Tuning a helical minibinder against a 5'-deoxynucleotidase

The target was a 5'-deoxynucleotidase from Methanopyri. The binding site spanned several of its helices and loops, mixing hydrophobic patches with charged side chains and exposed backbone.

Target sequence: MDVEAVYRLKRILRTGWLVRGIPRSSVESVAEHSFGAAMLAWEICHRLAERGIDVDPYKTVVMALIHDLPEALTLDLDVEASRVFGDAKREAEEKAAECVFDEELLDLWREFERRESPEAKAAKLADTLDMALQALEYSQVGFEAYREFLDSAEREARELGREYLLVFKEILRERGWDSNEGGGKGSG

Starting minibinder, 66 residues long: SRESKAEIRAEAAELLLEIIVELIAAFADDPRAIDVLERRARELDEIYGDPRFLEVFRAEVRAARQ

Predicted complex (target, then binder):
């Protein structure tokens, strides 16, 4: 594993927030996002288990923690919530991953990117949920575009499966967002 | 592995040049996005030791604003 890449992630600011006008001094780093996703992965796995989905929480936490390490070489280039990128972006991320990971972590990262295993889906849910929760945090200081991020996150959670969507909504409700009662400010 | 990392890294740089062009075309009319992409191009120049990211960025932004 490339240790320099790990420390570079601490300095790379998340593009989606910058583009939407969050001040540079307040925008989280990719490393901060990765930490949040890793911690959420633990919680998500236990809630998925309660709903009958067998996932390895240790594997999922590691997968979520490392999932953005290739951004040390590609940077975070996601300018908007909807995807616009083609084969070149995917190929660049794959090559960056080959540079920064050892074989064991590269296999985990490739499993995450395929999104087929329960662990990869749980790690993706953790990634998406961290974005949604961060958008809610920014809304408390006047970030008005937070609904766009929450709507995008819900669509991604729904694509992962019914139980993943239910866990997503459960955690968001506990954090003060409830799309089922119209209190989520968005009609959905 | 280690012996091919320099070649893989150079290939990643070429792909990122293409991605910069695509991003500028997609977001040319969004000034905040363009400002962020300019910073990204500078950061890529530093990471790769290659002045082409900012040069390509500037050329493409100029072309898009014709």
């Amino acid at each position: 594993m490339d240790v320099e890449a790990v420390y570079r992630l601490k300095r790379i600011l998340r593009t989606g927030w910058l583009v939407r006008g969050i001040p540079r001094s307040s925008v989280e780093s990719v490393a901060e996002h990765s930490f949040g996703a890793a911690m959420l992965a633990w919680e998500i796995c236990h809630r998925l288990a309660e709903r009958g989905i067998d996932v390895d929480p240790y594997k999922t936490v590691v997968m979520a923690l490392i999932h953005d390490l290739p951004e040390a070489l590609t940077l975070d280039l996601d300018v908007e919530a909807s995807r616009v990128f083609g084969d070149a972006k995917r190929e660049a991320e794959e090559k960056a991953a080959e540079c920064v990971f050892d074989e064991e972590l590269l296999d985990l990262w490739r499993e995450f990117e395929r999104r087929e295993s329960p662990e990869a889906k749980a790690a993706k849910l953790a990634d998406t949920l961290d974005m949604a929760l961060q958008a809610l945090e920014y809304s408390q200081v006047g970030f008005e575009a937070y609904r766009e991020f929450l709507d995008s996150a819900e669509r991604e959670a729904r694509e992962l499966g019914r139980e993943y969507l239910l866990v997503f909504k459960e955690i968001l409700r506990e954090r003060g967002w409830d799309s089922n009662e119209g209190g989520g400010k968005g009609s959905g | 592995s280690r012996e091919s990392k320099a070649e893989i890294r150079a290939e990643a740089a070429e792909l990122l040049l293409e991605i910069i062009v695509e991003l500028i075309a997609a977001f040319a009319d969004d000034p905040r996005a363009i400002d962020v992409l300019e910073r990204r191009a500078r950061e890529l120049d530093e990471i790769y030791g290659d002045p082409r990211f900012l040069e390509v960025f500037r050329a493409e932004v100029r072309a898009a604003r014709q």

All structures and binding outcomes here were computed, and confirming them would take experiments.

The binder met the site with two helices. Helix 1 ran from target C99 and K95, past A92 and A88, to the loop carrying V79, E80 and F85. Helix 2 reached from target L18 and V19 across to L73 and L75. Each candidate was made by swapping residues in the best design so far, and was then compared with that design.

1. R9E with L15A probably impaired binding, and the predicted loss was large. In helix 1, binder R9 had only grazed target L73 and C99, whereas L15 had nestled among target A88, E91, A92 and K95. Alanine would leave much of that space empty, a plausible cause, though the charge reversal could also have mattered. The candidate could not be placed reliably on the target, and the starting design stayed.

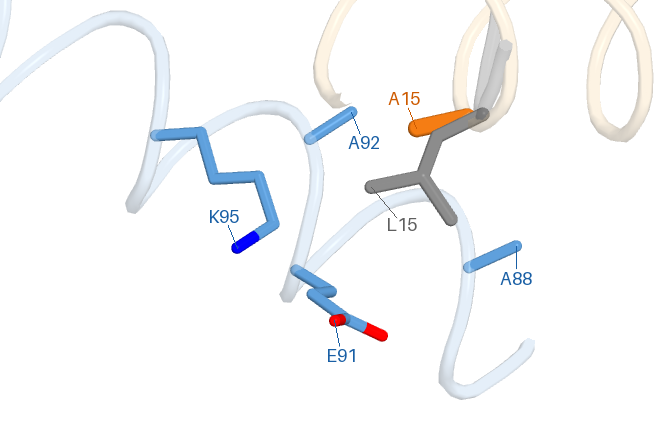
L15A laid onto the earlier pose, with the old side chain in gray, the new one in orange, and target A88, E91, A92 and K95 in blue. These views use one predicted model apiece and draw its polar contacts as dashes; only those that persist from model to model count as bonds in the text.

2. The short version for L23I with A33F: likely far worse binding, according to the prediction. Binder L23, in helix 1, had rested against target L77 and F85, and A33, in helix 2, against target V19. Isoleucine branches closer to the backbone than leucine, and phenylalanine is much larger than alanine, so either might have spoiled the fit. No trustworthy pose emerged, and both swaps were dropped.

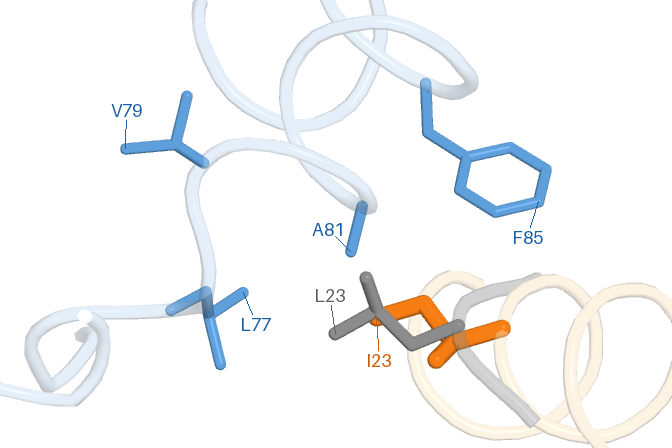
L23I near target L77, V79, A81 and F85.

3. L23W with R32A appeared to impair modelled binding severely. Tryptophan may have been too bulky for the spot beside target L77 and F85, while alanine removed the long helix 2 side chain that had lain along target V19, R20 and G21. With the binder's placement uncertain, neither explanation could be checked, and the starting design remained.

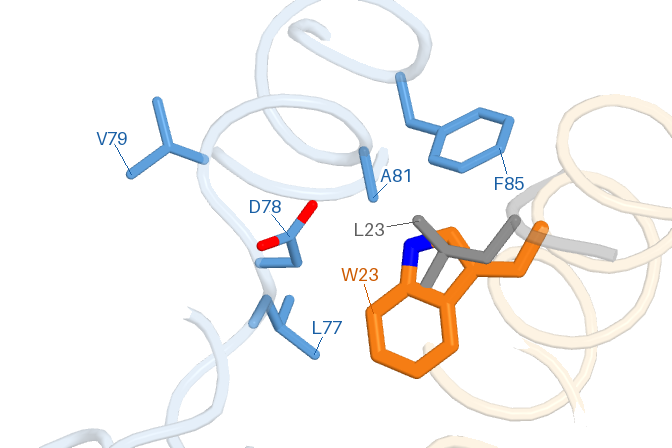
L23W near target L77, D78, V79, A81 and F85.

4. With F27Y, the binder may well have bound more avidly, as it was predicted to. This helix 1 ring kept its contacts with target V79 and E80, and now also touched F85 and hydrogen-bonded to E80. Tyrosine's hydroxyl presumably suited a loop offering both hydrophobic surface and a polar partner. Although binder L37 lost touch with target V79, this became the best design so far.

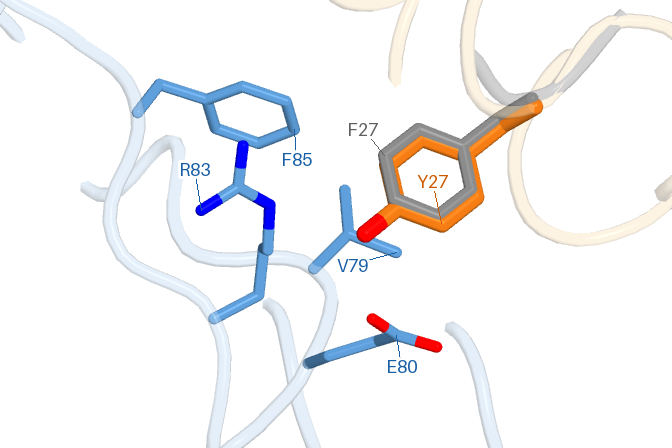
F27Y near target V79, E80, R83 and F85.

5. So here was the deal with the Y27L and V36H candidate: it was predicted to bind far worse. Leucine gave up the ring and the hydrogen bond to target E80. In helix 2, histidine put a larger, more polar group where valine had met target L18 and V19. Either could explain the loss, but there was no dependable pose to inspect. Neither swap was kept.

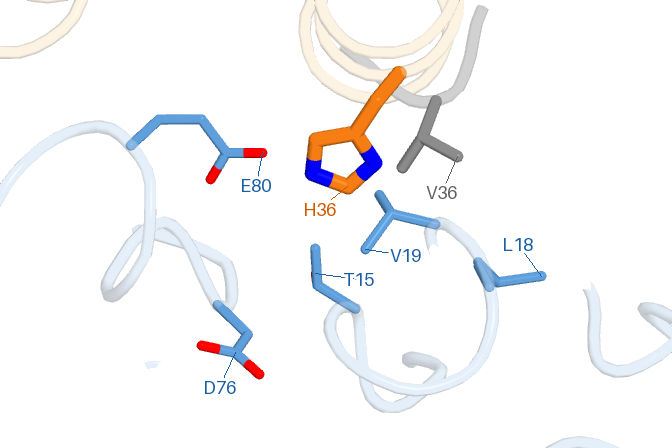
V36H near target T15, L18, V19, D76 and E80.

6. Introduced into the best design so far, R32D and R40L produced a large loss in predicted binding. Binder R40, in helix 2, had hydrogen-bonded to target T15 and the backbone of L13 and D76 while lying against L75 and L77. Leucine retained only the L75 contact, and binder D32 no longer held on to target V19, R20 or G21. Losing the reach of both arginines probably cost more than new contacts elsewhere repaid, and the pair was discarded.

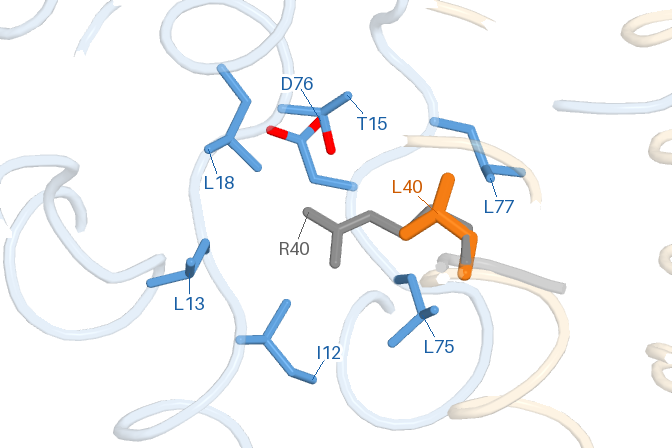
R40L near target L13, T15, L75, D76 and L77.

7. A12D with L15N probably impaired binding, with a steep computed drop. Binder A12 had sat at the edge of contact with target A92 and K95, a helical turn from L15. Aspartate and asparagine are costly to bury without hydrogen-bond partners, so they may have been ill suited to a surface of alanines and side-chain stems. The pose was unresolved, and neither swap went forward.

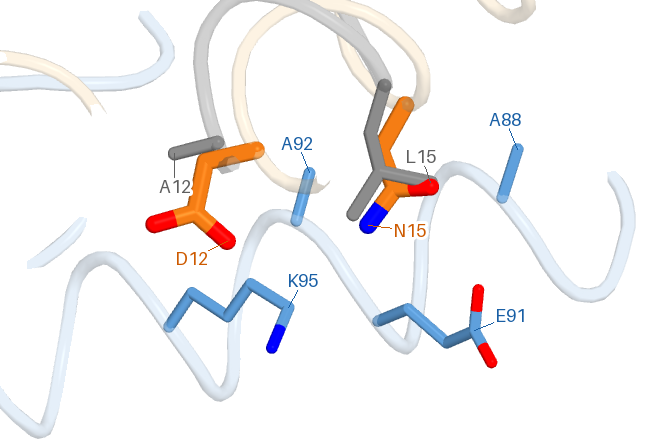
L15N and A12D laid onto the earlier pose, near target A88, E91, A92 and K95.

8. The short version for I8W with L23Y: much worse binding was expected. Binder I8, in helix 1, had fitted against target K95, E98 and C99, and L23 against target L77 and F85. Large rings may have crowded either spot, though no reliable pose was available to show it. This candidate was set aside like the earlier ones that changed L23, each of which also carried a second swap.

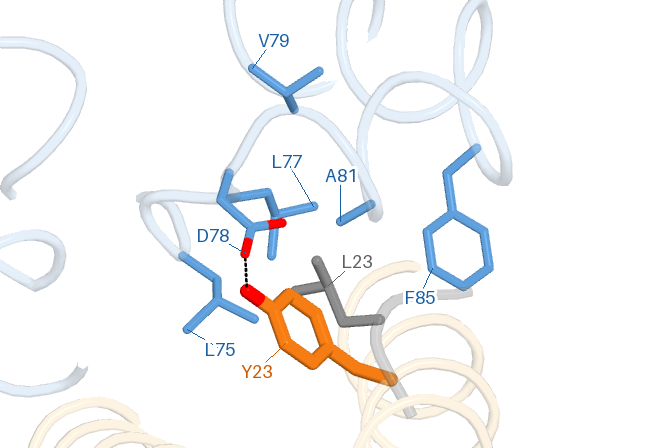
L23Y near target L75, L77, V79 and F85.

9. I8L with I19V appeared to improve predicted binding. In helix 1, the smaller V19 still touched target A88 and K89, while L8 kept target E98 and C99 but let go of K95. Binder E3 gained a salt bridge to that lysine, while binder L15 and Y48 lost packing against target K95 and L73, respectively. These mixed changes did not clearly explain the gain. Both swaps joined F27Y in the best design so far.

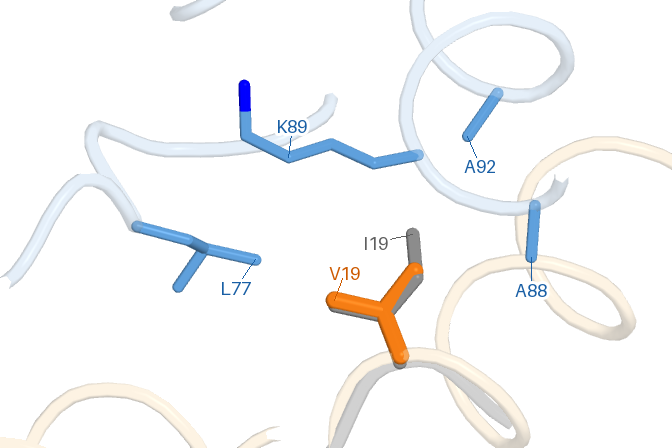
I19V near target L77, A88, K89 and A92.

10. With S1Y and R39W, the binder may well have bound just as before, judging by the prediction. Y1, at the binder's tip, found no lasting partner. In helix 2, tryptophan removed a positive charge close to target R24 and lay against target L13, L18 and R24. That looked favorable, yet the added contact brought no clear benefit, and the swaps were left behind.

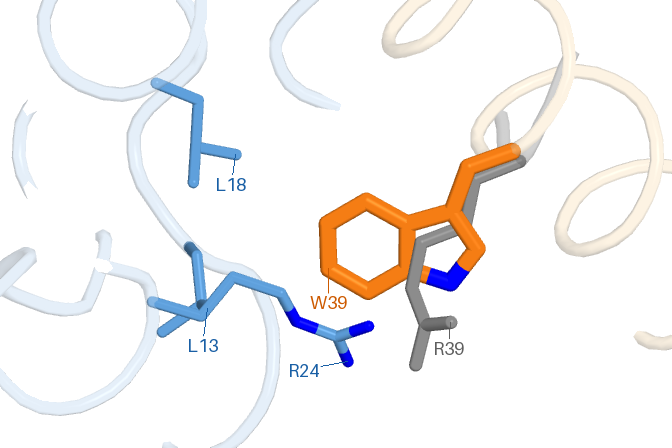
R39W near target L13, L18 and R24.

11. Here was the deal with A33L and L44K: computed binding was far worse. In helix 2, A33 had faced target V19, and L44 had leaned on target L75. Leucine may have overfilled the first spot, as phenylalanine might have earlier, while lysine brought a charge to a hydrophobic contact. The candidate had no convincing placement and was dropped.

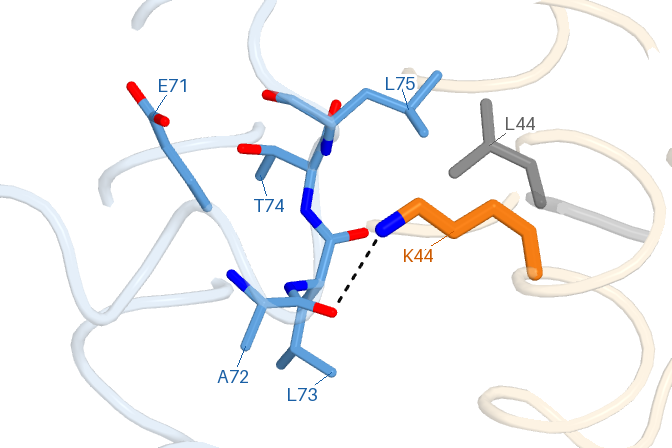
L44K near target E71, A72, L73, T74 and L75.

12. Introduced into the best design so far, L8I produced no net change in predicted binding. The restored isoleucine touched target K95 again, alongside E98 and C99, and binder E3 lost its salt bridge to K95. Since undoing I8L mattered so little, I19V was probably the more useful half of candidate 9. The best design so far kept L8.

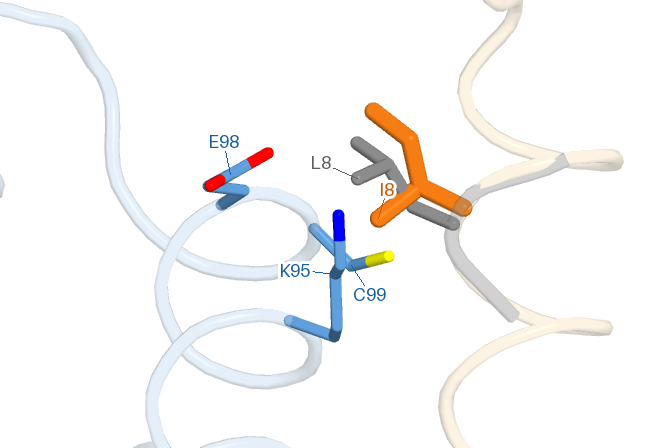
L8I near target K95, E98 and C99.

13. R9L with R40W probably impaired binding, by a wide modelled margin. Binder L9 settled against target L73 and C99, and W40 spread over target T15, L75, D76, L77 and V79. Tryptophan even kept a hydrogen bond to T15, but those to the backbone of target L13 and D76 disappeared. Extra packing seemed a poor substitute for arginine's polar network, and neither swap was retained.

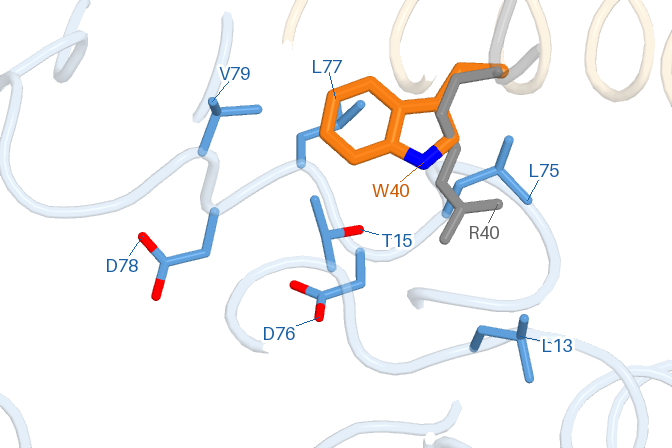
R40W near target L13, T15, L75, D76, L77 and V79.

14. The short version for L16A with A26M: likely much weaker binding, as modelled. In helix 1, A16 still touched target T74 but no longer reached A92, while M26 extended beyond target F85 to E80, A81 and V84. The binder shifted, and its L15 and V19 both lost target A88. Removing bulk at one point and adding it at another may have unseated the helix. The pair was discarded.

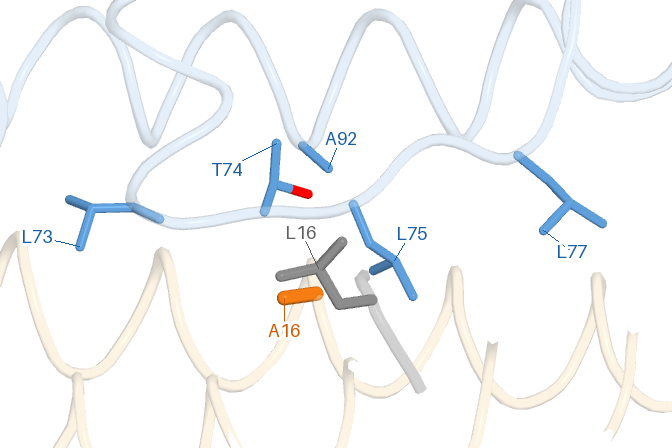
L16A near target L73, T74, L75, L77 and A92.

15. A12I with R39Q appeared to improve computed binding. Where alanine had hardly reached the target, I12 pressed against target K95 and A96. Binder L8 and L15 also regained K95, although E3 lost its salt bridge there. Binder Q39 made no steady contact, but it removed the like charge beside target R24. Fuller packing, less repulsion or both could have helped, and both swaps entered the best design so far.

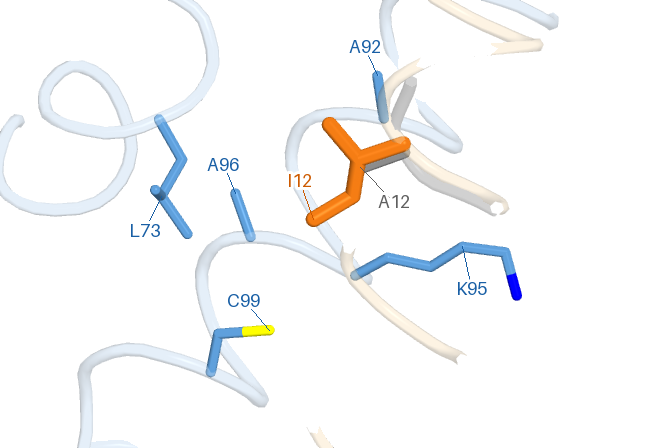
A12I near target L73, A92, K95, A96 and C99.

16. With L8I and R40F, the binder may well have bound less avidly, as the prediction indicated. Binder I8 lost target E98, and F40 lay against target T15, L75, D76 and L77 without any of arginine's hydrogen bonds. Because L8I alone had been about neutral in an earlier design, R40F was the likelier cause. Neither swap was kept.

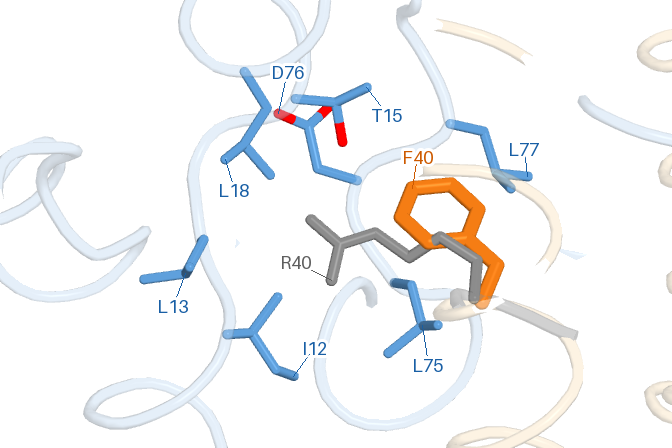
R40F near target L13, T15, L75, D76 and L77.

The overall best was candidate 15, carrying I8L, A12I, I19V, F27Y and R39Q. It was predicted to bind far better than the starting design, and its interface was modelled with confidence.

Final sequence: SRESKAELRAEIAELLLEVIVELIAAYADDPRAIDVLEQRARELDEIYGDPRFLEVFRAEVRAARQ

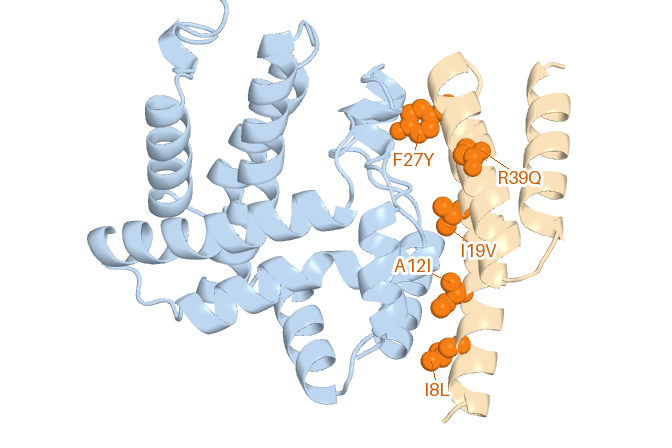
The final complex, with the target in pale blue, the binder in pale orange and the side chains that differ from the start as orange spheres.

Along binder helix 1, the predictions favored an aliphatic stripe facing the target helix from A88 to C99: leucine or isoleucine at 8, isoleucine at 12, leucine at 15 and 16, and valine at 19. Farther along, binder L23 covered target L77 and F85. The clearest single gain came from tyrosine at 27, which combined ring packing with a hydrogen bond to target E80.

On helix 2, they favored arginine at 40, bonded to target T15 and the backbone of L13 and D76, and every candidate that replaced it fared worse. The best design also kept a long arginine at 32, a small alanine at 33 and hydrophobic residues at 36 and 44, with a neutral glutamine at 39.

The predictions argued against polar or shortened side chains at 15, trimming 16, large rings at 23, added bulk at 33 and charge at 44, though each warning came from paired swaps. More contact alone was not enough: the favored designs filled the hydrophobic patches snugly while preserving the hydrogen bonds to the target's loops.